Biochemist: This site on 4a-hydroxytetrahydrobiopterin dehydratase from Thiomicrospira poses a mixed chemical problem. A helix bearing both acidic and basic groups lies beside a strand, with hydrophobic and aromatic side chains among the polar ones. How should a 69-residue minibinder meet such a surface?

The target sequence is: MSGSWRENKNSTTLEAKFLFENYTALRDFLDEVAIVTETANLYPNISFGRDFASLIIYAAGDNLSAAEYKLAEDIQCKYQK

The starting binder is: GSPFLRRLRRLLFRARGTPRDVFIVFGSNPDYVEVRAGRRRFRFPWSETADVSDAGILIFLLSFYEALQ

Structural biologist: We can compare designs one mutation at a time. Every structure and binding outcome here comes from computation rather than experiment.

Biochemist: The binder's Arg20, in a loop, only grazes the target's Arg50. What does R20W do to the strength of the complex?

Structural biologist: It is predicted to weaken it greatly. The model cannot place this design with confidence, so there are no reliable contacts to explain the loss.

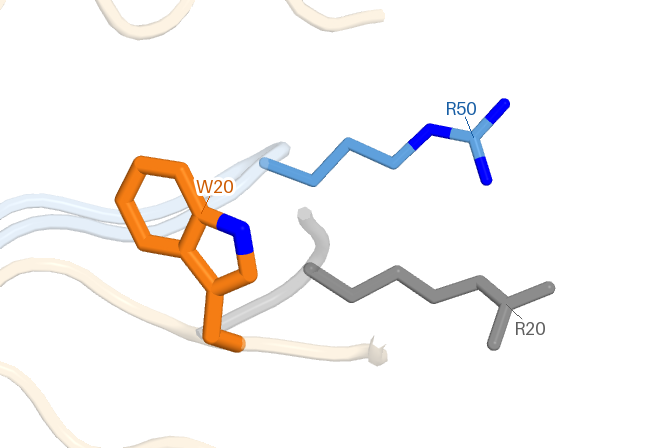
R20W beside target Arg50, with the old side chain in gray, the new one in orange and the target in blue. These views use one predicted model apiece and draw its polar contacts as dashes; the discussion ignores those that don't recur across predictions.

Biochemist: Phe26, on the binder's first strand, brushes target Asn45. How does F26L compare in affinity with the starting design?

Structural biologist: It matches it closely in the prediction. Leucine rests more fully against Asn45, to no clear benefit, so the ring seems dispensable. Phe26 stays.

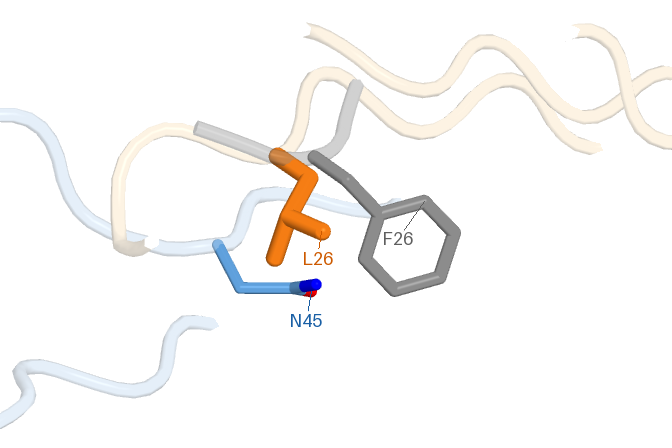
F26L with target Asn45.

Biochemist: Ile59, on the binder's second helix, lies against target Asp31 and Ala34. Does I59D make this a weaker binder?

Structural biologist: Yes, weaker, as modelled. Aspartate forms a salt bridge with target Arg27 but sits near the negative Asp31, and binder Ala55 loses contact with Ala34. Repulsion and lost packing probably outweigh the new bridge.

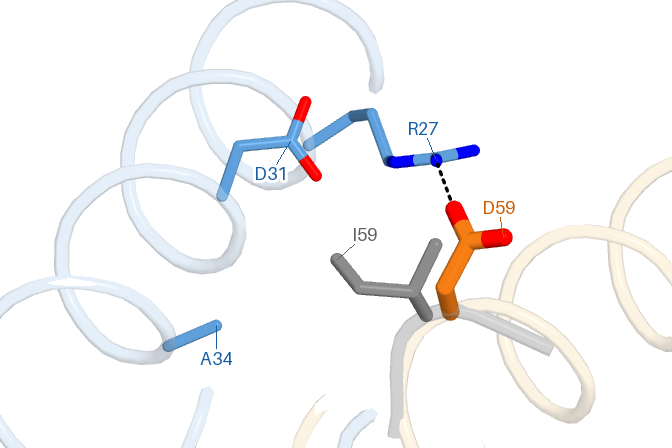
I59D among target Arg27, Asp31 and Ala34.

Biochemist: Back at binder Arg20, with its glancing contact to target Arg50, would R20L hurt the grip?

Structural biologist: Yes, predicted binding falls sharply, and again the bound arrangement is uncertain. Two different hydrophobic replacements fare badly, which suggests that arginine's charge or polarity matters.

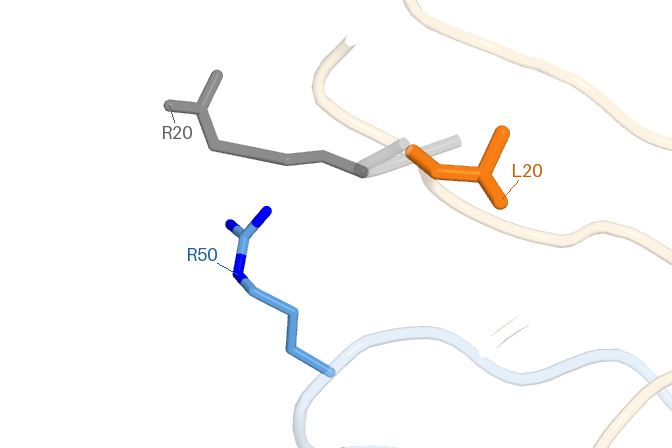
R20L near target Arg50.

Biochemist: Gly27, in a binder loop, makes only faint contact with target Tyr43. Does G27F help or hurt?

Structural biologist: It helps, by the prediction. Phenylalanine settles against Tyr43 and gains a backbone hydrogen bond with target Asn45, although binder Val22 leaves target Phe48. The ring probably covers surface that glycine leaves bare. This becomes the best design so far, and G27F is carried forward.

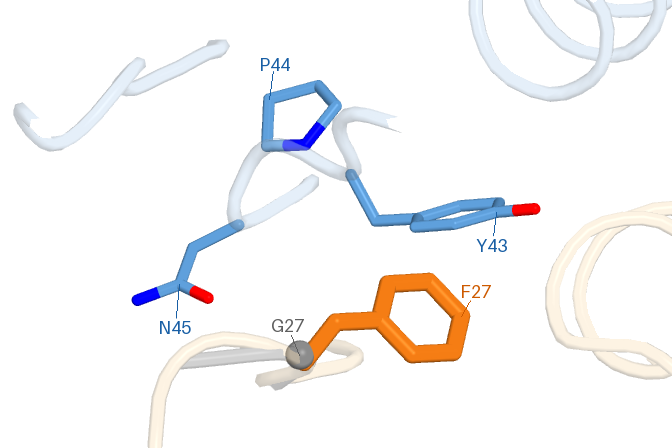
G27F with target Tyr43, Pro44 and Asn45.

Biochemist: In that design, Leu61 on the binder's second helix touches target Phe48. Describe the binding consequence of L61V.

Structural biologist: Decline, and the predicted drop is large. Valine still reaches Phe48, so the contacts alone don't explain it. Being shorter and branched at the beta carbon, it may fill the space less well and suit the helix less.

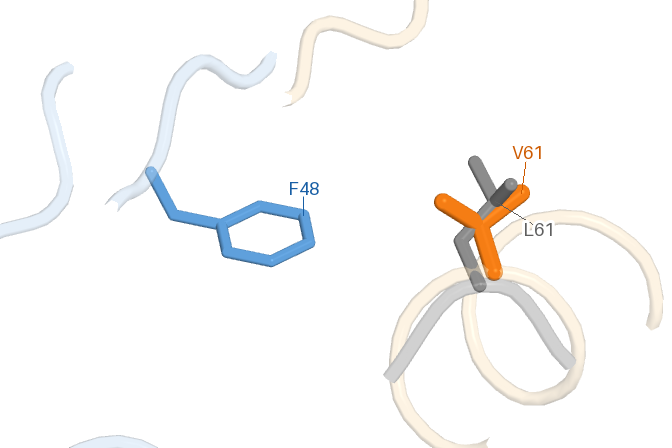
L61V beside target Phe48.

Biochemist: Tyr65, on the same helix, lies against target Tyr23, Phe48, Gly49 and Arg50, and hydrogen-bonds to the Arg50 backbone. What does Y65P do to the complex?

Structural biologist: It weakens it severely in the model. Proline merely skims Tyr23 and Arg50. Binder Glu66 also loses its hydrogen bond to Tyr23, and binder Ile59 its contact with target Asp31. Besides removing the aromatic ring, proline lacks a backbone NH and probably distorts the helix.

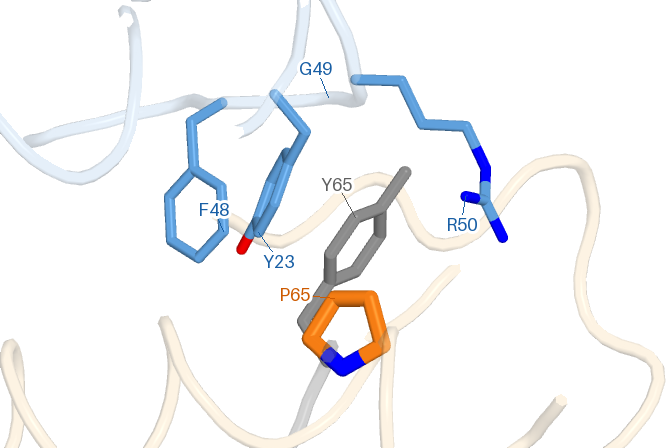
Y65P with target Tyr23, Phe48, Gly49 and Arg50.

Biochemist: The binder's loop residue Val22 now leans on target Phe52. I would like to know how V22I compares with the best design so far.

Structural biologist: The computed affinity is about the same. Isoleucine meets the same ring, and its extra carbon apparently adds little. Val22 stays.

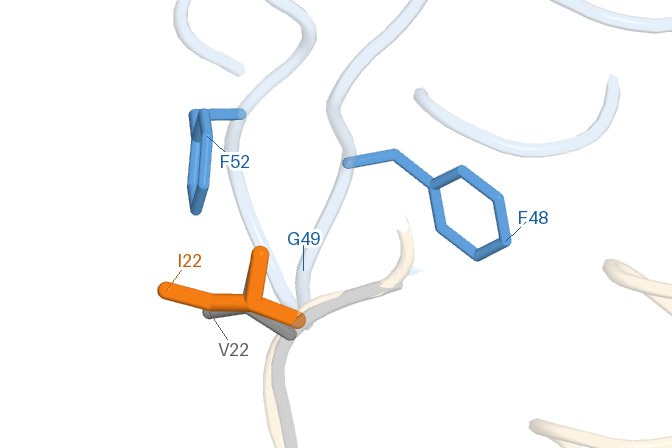
V22I near target Phe48, Gly49 and Phe52.

Biochemist: Asp54, early in the binder's second helix, sits against target Tyr43. Does D54P make the binder weaker?

Structural biologist: No, it is predicted to be stronger. Proline keeps the Tyr43 contact, and its nonpolar ring may suit that aromatic neighbour better than a carboxylate does. Proline is also often comfortable near the start of a helix, where its missing NH costs little. D54P joins G27F in the best design so far.

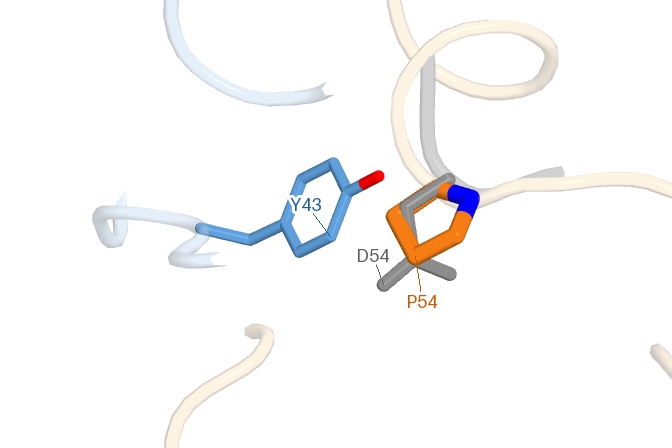
D54P beside target Tyr43.

Biochemist: Phe23, on the binder's first strand, rests on target Phe48, and their backbones share a hydrogen bond. Would F23K hurt the grip?

Structural biologist: Yes, it is expected to weaken binding. Lysine touches target Ser47 instead. The backbone hydrogen bond between binder Val25 and target Ile46 also goes, as do the contacts of binder Val22 and Ile24 with target Phe52 and Ser47, respectively. The phenylalanine seems to help hold the two strands together.

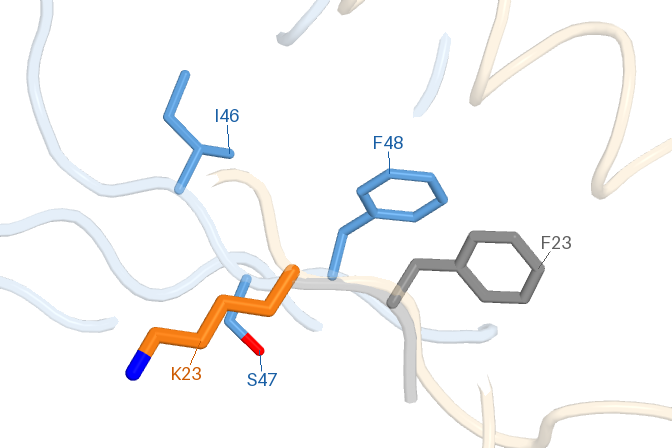
F23K with target Ile46, Ser47 and Phe48.

Biochemist: Binder Phe27 covers target Tyr43 and has that backbone hydrogen bond with target Asn45. Does F27I help or hurt?

Structural biologist: It hurts predicted binding. Isoleucine touches Asn45 but makes neither of those interactions, and a backbone hydrogen bond between binder Leu62 and target Tyr23 disappears. Since phenylalanine outranks both glycine and isoleucine, a flat ring that reaches Tyr43 probably matters more than hydrophobicity alone.

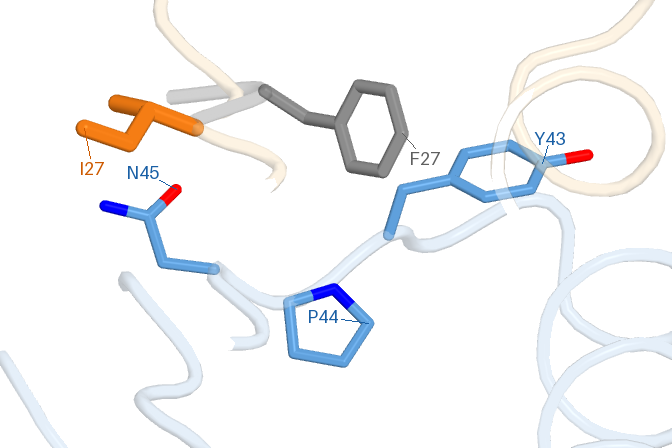
F27I with target Tyr43, Pro44 and Asn45.

Biochemist: Return to binder Ile59, against target Asp31 and Ala34. What is the consequence of I59R?

Structural biologist: None, to judge by the prediction. Arginine keeps the Ala34 contact and forms a salt bridge with target Glu38. Unlike aspartate, it offers a long nonpolar stem and a charge suited to the nearby acids, which may make the trade even. Ile59 stays.

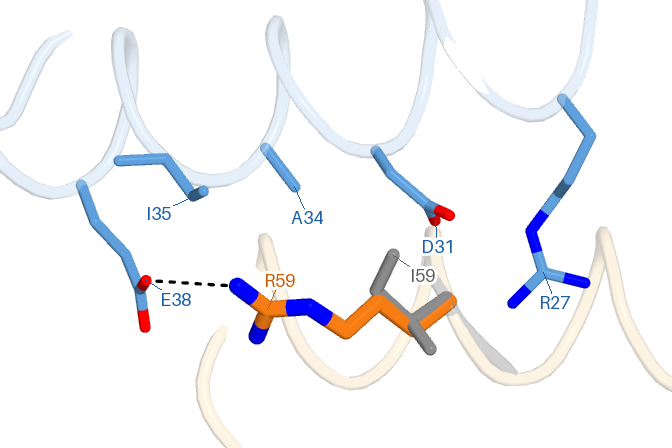
I59R among target Arg27, Asp31, Ala34, Ile35 and Glu38.

Biochemist: Leu62, on the binder's second helix, nestles among target Arg27, Leu30 and Phe48, with a backbone hydrogen bond to target Tyr23. What does L62I do to the strength of the complex?

Structural biologist: It weakens the modelled complex greatly. Isoleucine keeps the same partners, but binder Ile59 loses target Asp31, and binder Glu66 loses its hydrogen bond to Tyr23. Moving the branch closer to the backbone may change how the helix seats.

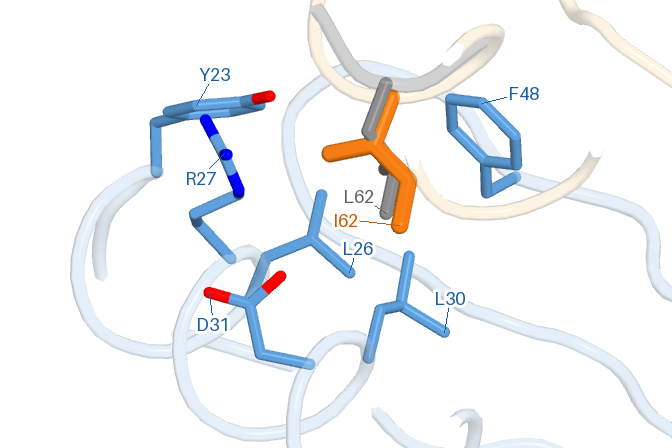
L62I with target Tyr23, Leu26, Arg27, Leu30, Asp31 and Phe48.

Biochemist: Binder Tyr65 still spans target Tyr23, Phe48, Gly49 and Arg50, bonding to the backbone of the last. How does Y65H compare with the best design so far?

Structural biologist: It outperforms it in predicted affinity. Histidine gives up Arg50, keeps the other partners and hydrogen-bonds to Tyr23. Its neighbours adjust: binder Ser63 gains a hydrogen bond to target Arg27, and binder Glu66 now bonds to Tyr23 through backbone. Binder Leu61 leaves Phe48, binder Leu62 loses its Tyr23 bond, and binder Arg20 lies near Arg50. A smaller, polar ring may let the helix settle more favorably. Y65H is carried forward.

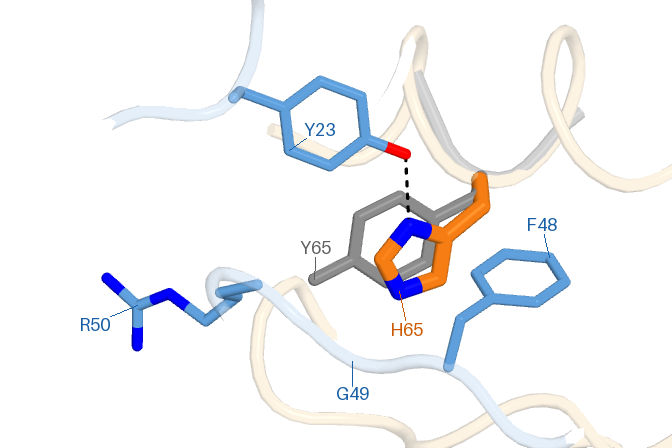
Y65H with target Tyr23, Phe48, Gly49 and Arg50.

Biochemist: Take that Ser63 on the binder's helix, now hydrogen-bonded to target Arg27. Does S63D make the binder weaker?

Structural biologist: No, computed binding is essentially unchanged. Aspartate forms a salt bridge with Arg27, but the cost of stripping water from the charges may offset the attraction. Ser63 stays.

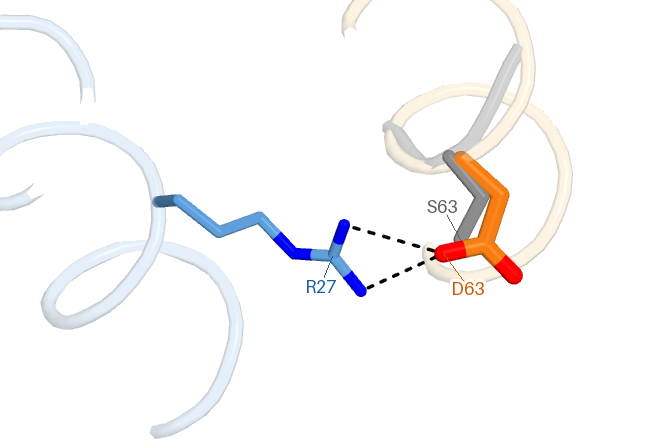
S63D beside target Arg27.

Biochemist: Binder Arg20 now sits near target Arg50, positive beside positive. Would R20F hurt the grip?

Structural biologist: Yes, the prediction is far weaker binding. Phenylalanine finds no lasting partner on the target, though binder Leu61 regains target Phe48 and binder Gln69 meets Arg50. The contacts don't explain the loss. Arginine might support the binder's own fold or loop shape, but that is conjecture.

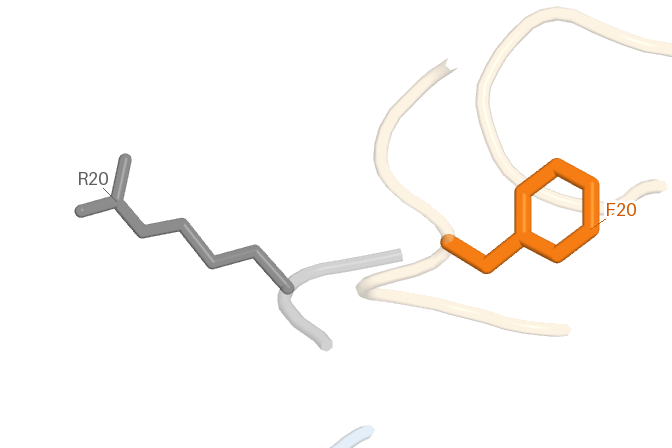
R20F, with the old binder laid onto the new pose and no target residue close enough to be drawn.

Biochemist: Ile24, on the binder's first strand, lies against target Ser47. Does I24T help or hurt?

Structural biologist: Neither, in the model. Threonine keeps the contact and adds a hydrogen bond to Ser47, which perhaps only replaces bonds to water. Ile24 stays.

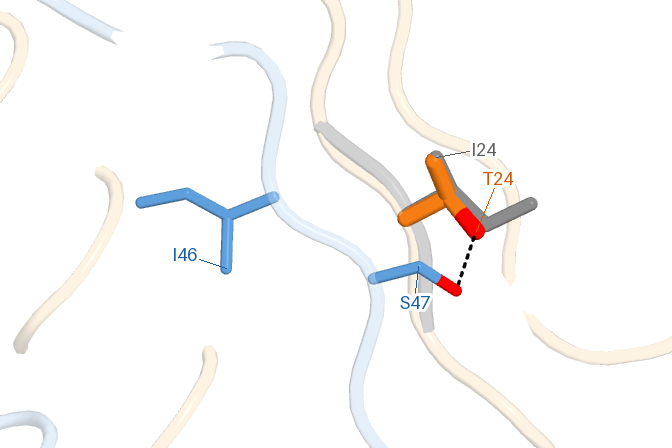
I24T with target Ile46 and Ser47.

Biochemist: The binder's loop residue Ser28 touches target Tyr58 and makes both backbone and side-chain hydrogen bonds with target Asn45. Give me the consequence of S28M.

Structural biologist: Decline, as predicted. Methionine keeps Tyr58 but loses those bonds, and binder Phe27 loses its backbone bond with Asn45 too. The small hydroxyl side chain probably pins this loop in a way that methionine cannot.

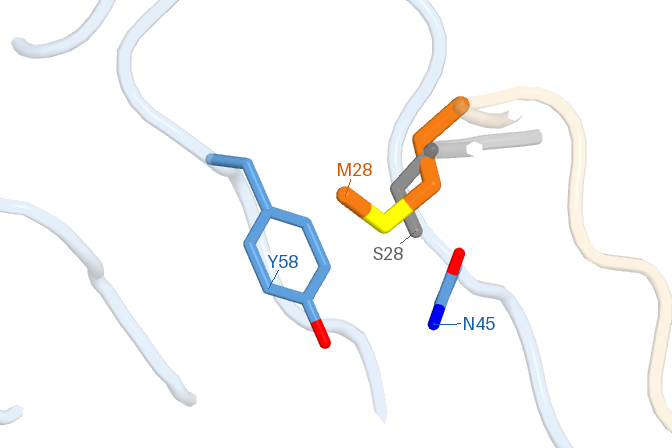
S28M with target Asn45 and Tyr58.

Biochemist: Binder His65 contacts target Tyr23, Phe48 and Gly49, with a hydrogen bond to Tyr23. What does H65F do to the complex?

Structural biologist: It is predicted to weaken it. Phenylalanine touches the same residues plus target Arg50, but its ring cannot make the hydrogen bond. The neighbours largely revert: binder Leu61 regains Phe48, binder Glu66 resumes its earlier bond to Tyr23, and binder Ser63 lets go of target Arg27. Histidine's polarity and compact size seem to count for more than broader contact.

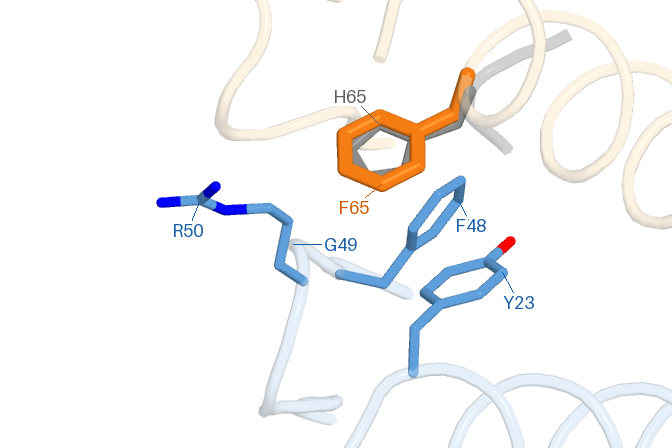
H65F with target Tyr23, Phe48, Gly49 and Arg50.

Biochemist: Which design is best overall?

Structural biologist: G27F+D54P+Y65H. Its predicted binding is far better than that of the start, and its interface is modelled with confidence.

Its sequence is: GSPFLRRLRRLLFRARGTPRDVFIVFFSNPDYVEVRAGRRRFRFPWSETADVSPAGILIFLLSFHEALQ

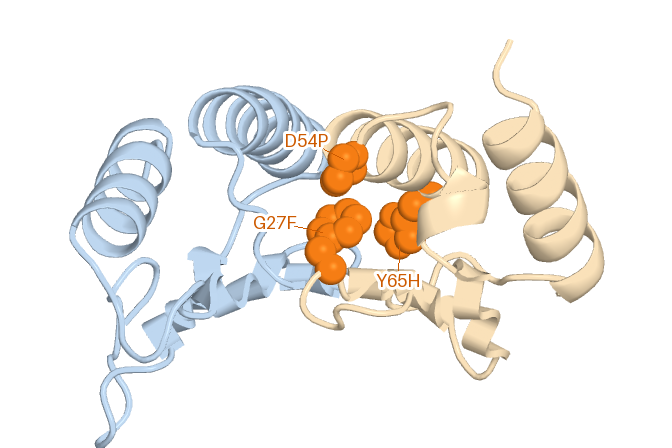
The whole final complex, with the target pale blue, the binder pale orange and the side chains changed by G27F+D54P+Y65H as orange spheres.

Biochemist: So what does this target want from a binder?

Structural biologist: The predictions favor a strand and a helix working together. Binder Phe23 and Val25 pair their backbones with target Phe48 and Ile46, and position 23 does better with phenylalanine than lysine. In the following loop, they favor an aromatic ring at binder position 27 against target Tyr43, and a small hydrogen-bonding residue at 28 for target Asn45.

Along the binder's helix, they favor proline at 54 beside target Tyr43, leucines at 61 and 62, and a compact polar ring at 65 that can bond to target Tyr23. Binder Ala55, Leu58 and Ile59 cover target Ala34, while binder Glu66 pairs with target Arg27. Binder positions 22, 24, 26 and 63 tolerate the substitutions tried, as 59 does arginine, but an added hydrogen bond or salt bridge is no guarantee of a gain.

The predictions argue against beta-branched replacements for the binder's Leu61 and Leu62, proline at 65, and an acid at 59 beside target Asp31. They also strongly disfavor hydrophobic replacements for binder Arg20, however little it appears to touch the target.